# Designing a minibinder for a Paenibacillus acetyltransferase

The target is an acetyltransferase from Paenibacillus.

Target sequence: MNPILIDFPTSVETERLVMRMAQQGDGPMMSETINASLDELRAWMSWAQSPHSVEQAELNSRESAIRFLKREKLRFVALEKASGQMAACVGLHHIDWNARAFEIGYWADSRRAGNGYVTEAVAAICGFAFVHLEARRLEIRCDRLNARSRAIPEKLGFRLEGILQQSELSADRTEWRDMCVYAKLKADPSS

Starting binder: MTIRIRVSESTADKFKEQYEAFNPDYSVTLRKDKDGNLWAEITSSSSSSDDDDDASSDDDDDDLA

In silico complex, binder last:
């Protein structure tokens, strides 16, 4: 079946979060969140090397909505219910619809870090993928040295399948980095 | 750790079944709140006392650059 024909929700709700696809008008919120978090993101994310303008963030938000509807990348903006402010971005990318394999990506607003929001959001995305996307494999990749990012799949019971040595350039492209590959698989009854 | 995720009546049983199948160290309890909304309460058998989730994992999201 063409994945554009697969019906599933464009939002997910947790105890503290409403997680929804990106939409027109998100640019100011996204720009502010990225720019407030640059010091924490710069070490790990290639796209976080310089501030993002409102126009750049608005374009990215509109492109994200288009890709969501095309089933190419399913990014959710996680909003704190209590304030309406962005807490994190969590989504599914590198999607193989035939294999039902998905990579989870995430980053947090550093001002709201330490509250368990990324763990809560990733747990919700796992449930979303199991129920609506018939996921067989969920994968998280993170820099071996990024202890905070590694804590998420470890806490959620992902298996560390391996460390791919020197498989990528660092975020600022000045050195090679090792990438952890964590996965959560549908249980095999014979094993 | 306890995480609560909103579910629908039509998908709640599938949510519990699939979530528990993918992680035997977790259990899912389905609970209704006072307004009749249905929640999946995910509980780990191994406890964690601190939140540690200011993480960033997605390095190939060129869409934000």
């Amino acid at each position: 079946m063409n994945p554009i024909l697969i019906d599933f929700p464009t939002s997910v709700e947790t105890e503290r979060l409403v997680m929804r696809m990106a939409q027109q008008g998100d640019g100011p919120m996204m720009s502010e969140t990225i720019n407030a978090s640059l010091d924490e993101l710069r070490a790990w994310m290639s796209w976080a090397q310089s501030p993002h303008s409102v126009e750049q963030a608005e374009l990215n938000s509109r492109e994200s909505a288009i890709r969501f509807l095309k089933r190419e990348k399913l990014r959710f903006v996680a909003l704190e219910k209590a304030s309406g402010q962005m807490a994190a971005c969590v989504g599914l990318h590198h999607i193989d619809w035939n294999a039902r394999a998905f990579e989870i990506g995430y980053w947090a607003d550093s001002r709201r870090a330490g509250n368990g929001y990324v763990t809560e959001a990733v747990a919700a995305i796992c449930g979303f993928a199991f129920v609506h996307l018939e996921a067989r494999r969920l994968e998280i990749r993170c820099d071996r040295l990024n202890a905070r990012s590694r804590a998420i799949p470890e806490k959620l019971g992902f298996r560390l399948e391996g460390i791919l040595q020197q498989s990528e350039l660092s975020a600022d492209r000045t050195e090679w980095r090792d990438m952890c590959v964590y996965a959560k698989l549908k249980a095999d009854p014979s094993s | 750790m306890t995480i609560r995720i909103r579910v629908s009546e039509s998908t709640a049983d599938k949510f519990k079944e699939q979530y528990e199948a993918f992680n035997p160290d977790y259990s899912v309890t389905l609970r209704k709140d006072k307004d009749g909304n249905l929640w999946a309460e995910i509980t780990s058998s191994s406890s964690s006392s601190d939140d540690d989730d200011d993480a960033s994992s997605d390095d190939d999201d060129d869409d934000l650059a």

All structures here are predictions, and effects on binding are computed from the modelled interfaces rather than measured.

## The first strand, the helix and the acidic tail

The first variant combines R6F, F22T and D51P and is strongly disfavored by the calculation. In the starting design, the first incumbent, R6 pairs its backbone with target E13 and forms a salt bridge to it, while F22 lies against target F130, K184, L185 and K186. Tail residue D51 only grazes the target. The variant cannot be placed reliably, and losing either the charge or the aromatic ring could be responsible.

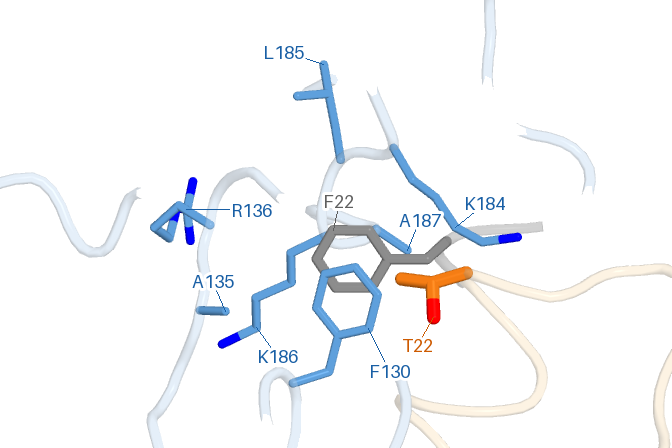
F22T near target F130, K184, L185 and K186, with the old side chain gray, the new one orange and target residues blue. Here and below, any dashes link polar atoms that lie close in one sampled model; a bond that most other predictions lack is treated as absent in the text.

Pairing I3Q with D58T is also heavily disfavored. Binder I3 rests on T119, E120 and A123 of a target helix, and D58 touches target H93. No dependable complex emerges. A polar amide probably suits that helical surface less well than isoleucine, although the tail mutation may contribute.

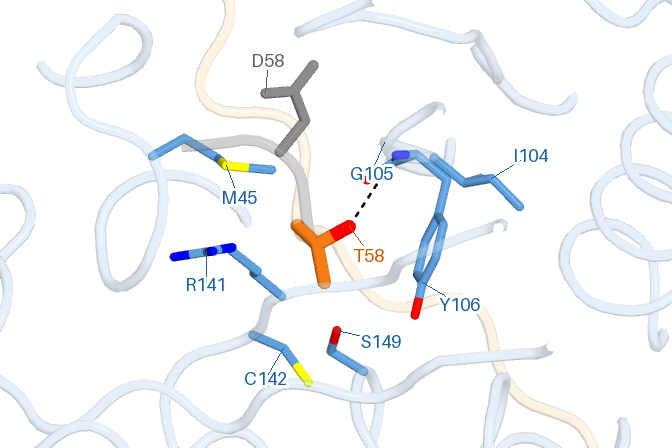
D58T near target M45, Y106 and R141.

The calculation disfavors I5A with S57A. Binder I5 reaches target A124, whereas the shorter alanine scarcely does. Position 57 makes only glancing contacts either way, and binder D61 and D63 gain contacts with target W47 and K73. Lost hydrophobic bulk on the strand is the likelier cause.

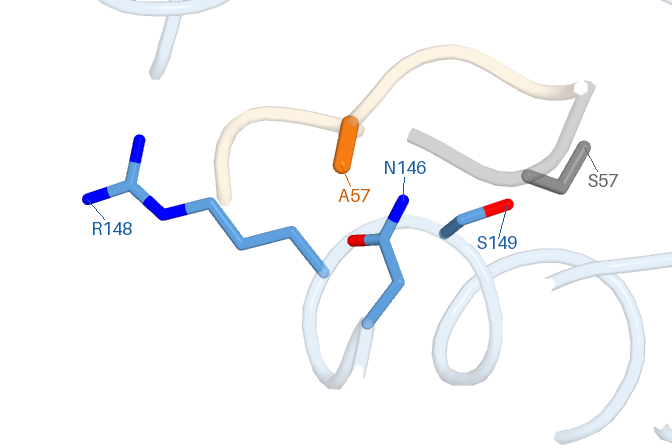
S57A near target N146, R148 and S149, with the old binder laid onto the new pose.

A55E with D60H leaves the assessment essentially unchanged. The glutamate forms a salt bridge with target R148 that alanine could not, and the histidine brushes target H93 and its neighbors. An ion pair from a flexible tail may gain little once water is displaced and motion restricted. The starting design remains the incumbent.

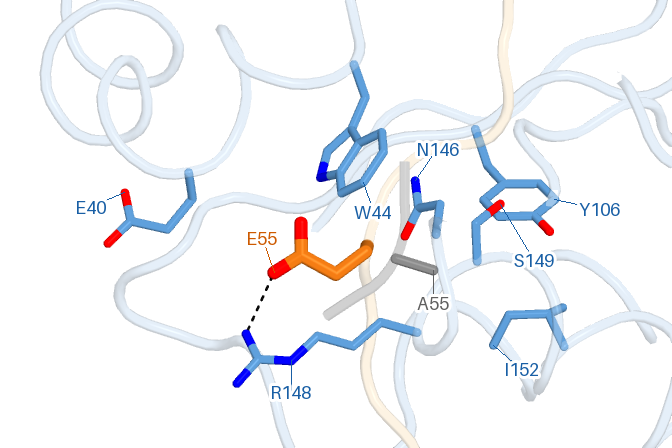
A55E near target Y106, R148 and S149.

F22Y, made alone, is disfavored. Tyrosine keeps the contacts with target F130 and K184 through K186, and adds a hydrogen bond to the K186 backbone. However, binder Y19 loses touch with F130, while tail residues D58 and D59 find new partners. Accommodating the hydroxyl may disturb the neighboring aromatic packing by more than the new bond repays.

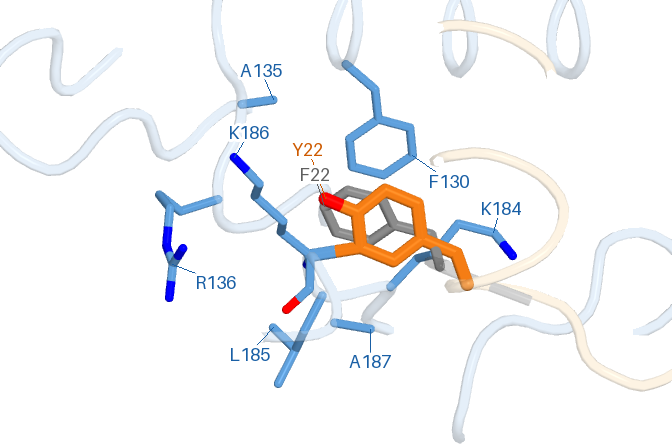
F22Y near target F130, K184, L185 and K186.

The combination of R4N, T11R and D51F is sharply disfavored. In the incumbent, R4 pairs its backbone with target E15, T11 sits against target V131, and D51 is peripheral. The variant's position on the target is uncertain. A long, charged arginine may fit poorly beside V131, but that effect cannot be separated from the others.

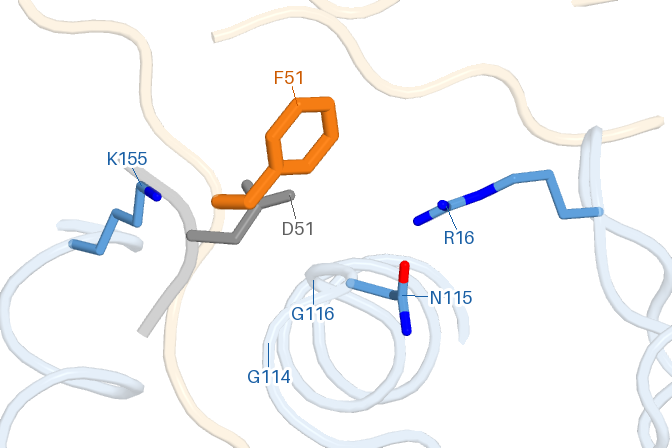
D51F near target G114, N115, G116 and K155.

## The second strand and the tail near target R148

D53N is neither favored nor disfavored. The binder aspartate touches target V118, whereas asparagine lies beside target A113 and makes a backbone hydrogen bond with A108. Binder D61 also gains a salt bridge to target R67. The tail appears able to exchange one set of contacts for another at little cost.

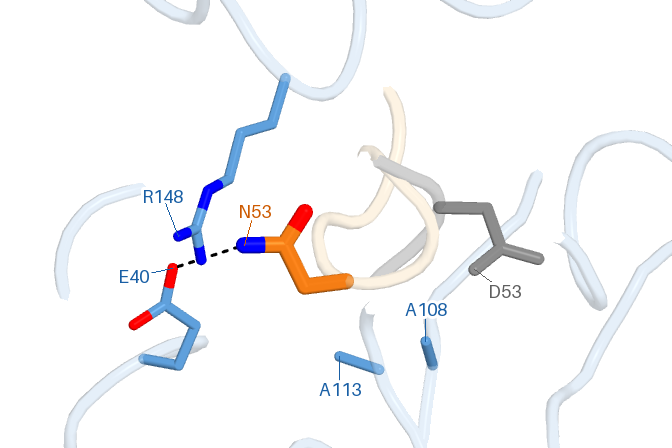
D53N near target A108, A113 and R148, with the old binder laid onto the new pose.

Y26F together with A55Y is favored by the calculation. Removing the hydroxyl at binder position 26 sacrifices a hydrogen bond to the target K155 backbone but preserves the ring's contact with target L156. Tyrosine at 55 reaches target R148, where alanine only skimmed nearby residues. A less polar ring may suit leucine, and aromatic rings can associate well with arginine, so either mutation could help. Both enter the new incumbent.

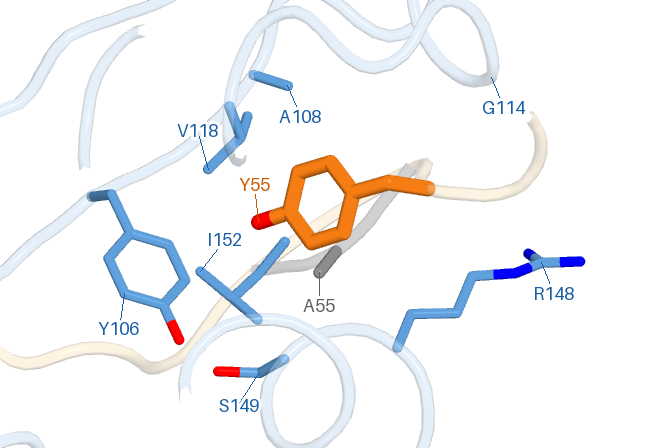
A55Y near target Y106, R148 and S149, with the old binder laid onto the new pose.

S48P makes no appreciable difference and is not retained. Neither serine nor proline engages the target consistently, although binder S56 gains a backbone hydrogen bond to target S149. Stiffening the linker here seems unimportant.

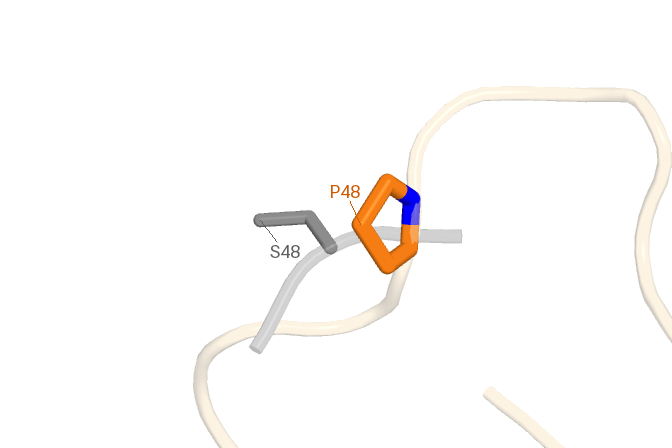
S48P, with no target residue close enough to be drawn.

The calculation strongly disfavors A21Y, D52M and D53V together. All three original binder residues lie at the fringe of the interface. The tyrosine now contacts target K186 and P189, the valine meets target I152, and the methionine remains loosely associated. These added contacts do not explain the decline.

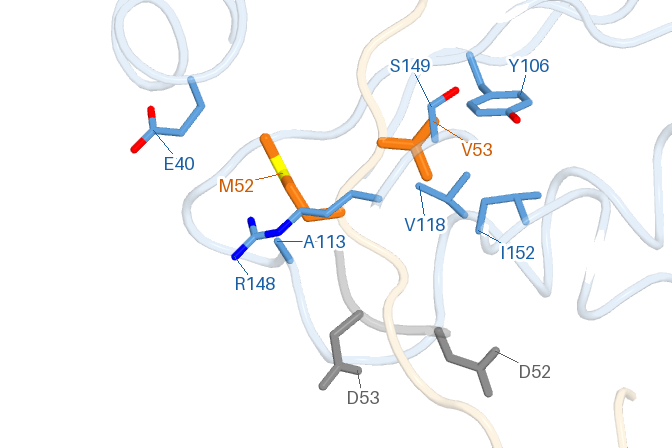
D53V and D52M near target V118, R148 and I152, with the old binder laid onto the new pose.

A variant carrying F26E, Y55F and D59G is disfavored. Glutamate at 26 abandons target L156, glycine at 59 gives up target C142, and binder Y19 loses a hydrogen bond to the target A123 backbone. Phenylalanine at 55 keeps target R148 and adds contacts with E40 and A108, while binder S56 gains hydrogen bonds. Replacing a ring with a charge beside leucine plausibly outweighs these gains in the tail.

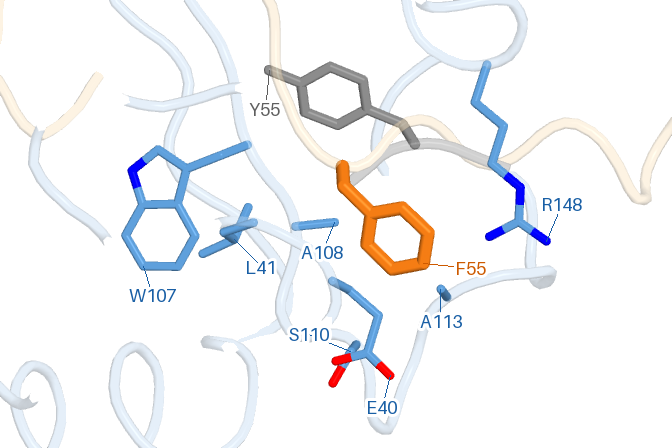
Y55F near target E40, A108 and R148, with the old binder laid onto the new pose.

S56E alone comes out level with the incumbent. Glutamate rests against target R148, which serine only approached, but binder D59 ends up close to the like-charged target E103. The two effects may cancel, or both may be minor.

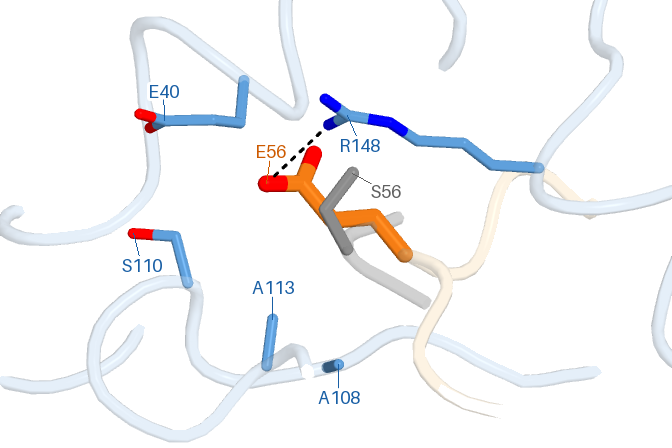
S56E near target E40, A113 and R148.

S57E with L64S is likewise neutral. The glutamate replaces faint contacts with a position against target W44, R141, C142 and M179, forming a salt bridge to R177 but approaching the acidic D143. Serine at 64 loses leucine's contact with target W47 and its backbone hydrogen bond to N60, though binder D61 now touches W47. The tail again rearranges without predicted benefit, and the incumbent stands.

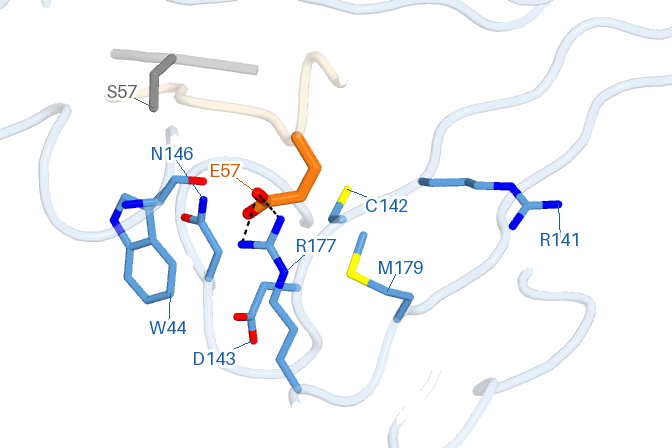
S57E near target W44, R141, D143 and R177, with the old binder laid onto the new pose.

## The helix, its following loop and the strands

Y19H with F22I is disfavored by the calculation. Binder Y19 covers target C126, G127 and F130 and hydrogen-bonds to the A123 backbone, whereas histidine hardly reaches them. Isoleucine at 22 keeps target F130 and K184 but loses R136, L185 and K186. Binder M1 and K14 also lose contacts, while Q18 and N23 gain some. The smaller side chains probably cover this surface less completely than the two large rings.

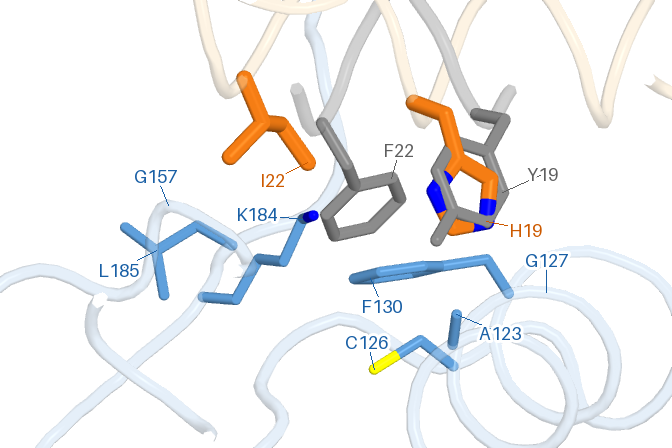
F22I and Y19H near target C126, G127, F130 and K184.

The calculation favors R6K, E41Q and S56E in combination. Lysine preserves arginine's backbone pairing and salt bridge with target E13. Binder position 41 stays clear of the target, and E56 merely brushes target Y106. Binder W39 and Y55 lose their contacts with target E13 and R148, respectively, so the contacts offer no clear explanation. Since S56E was neutral alone, the gain may involve the other mutations. All three are carried forward.

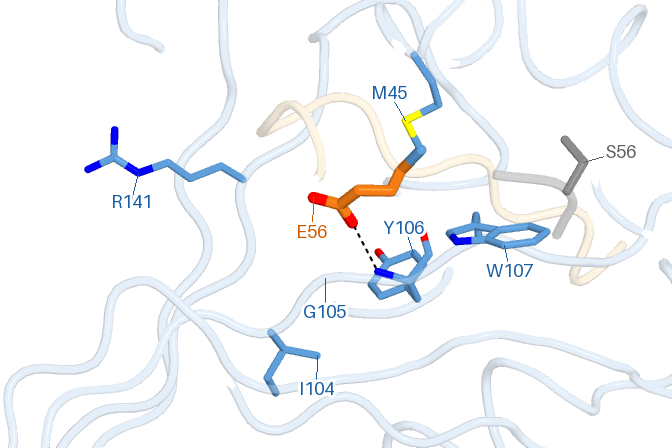
S56E near target M45, Y106 and W107, with the old binder laid onto the new pose.

I5P with D52W is strongly disfavored. Binder I5 contacts target A124 from between two residues that pair with the target's backbone, while D52 scarcely meets target G114. The prediction yields no trustworthy binding mode. Proline lacks a backbone NH and fits poorly within strands, making it the main suspect, though the bulky tryptophan may also interfere.

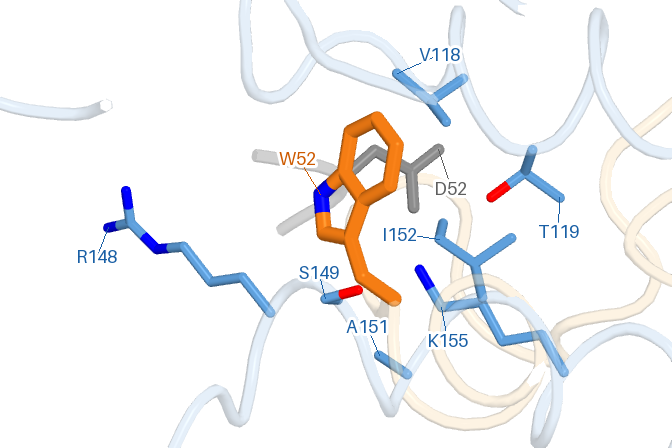
D52W near target V118, R148, I152 and K155, with the variant laid onto the earlier design's pose.

N23S is favored and becomes the incumbent. Binder N23 both touches and hydrogen-bonds to target K184; serine keeps the bond with less bulk. The pose shifts, and binder L64 gains contact with target W107. A smaller polar residue just beyond the helix may let the binder settle more comfortably.

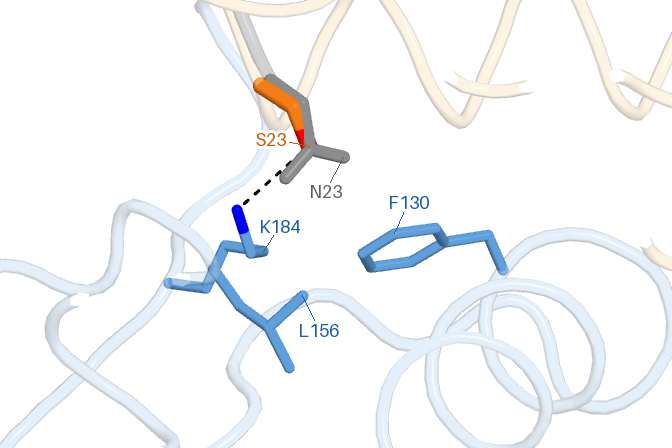
N23S near target F130, L156 and K184.

## The interface as a whole

The best design carries R6K, N23S, Y26F, E41Q, A55Y and S56E. The calculation favors it strongly over the start and predicts its interface with confidence.

Final binder: MTIRIKVSESTADKFKEQYEAFSPDFSVTLRKDKDGNLWAQITSSSSSSDDDDDYESDDDDDDLA

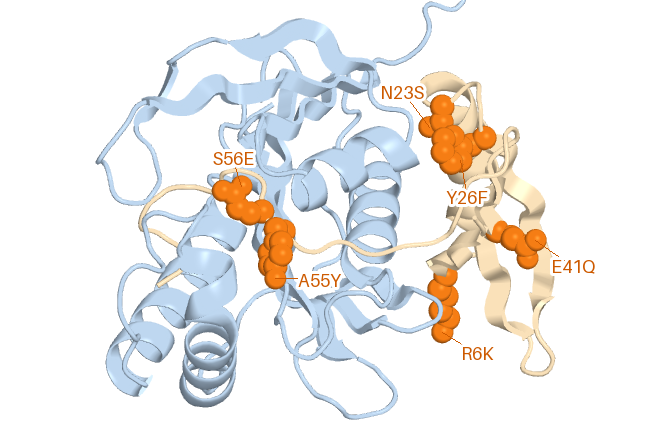
The final complex, with the target pale blue, the binder pale orange and side chains that differ from the start as orange spheres.

The predictions favor a binder strand paired with target E13 and E15, with a positive side chain at binder position 6 and isoleucines at 3 and 5 facing the target helix around A123 and A124. On the binder helix, T11, K14 and F15 meet target V131, while Y19 and F22 cover the surface around target F130. Phenylalanine is preferred to tyrosine at 22. Beyond the helix, the preferred design has a small hydrogen-bonding residue at 23 for target K184 and an aromatic ring at 26 for target L156.

The predictions argue against proline in the paired strand, smaller or more polar replacements for the hydrophobic and aromatic anchors, and charge at 26, although most of this evidence comes from combined mutations. Binder L64 reaches target W47 and W107, but the tail's contacts shift readily, and adding salt bridges there brings no evident gain in predicted binding.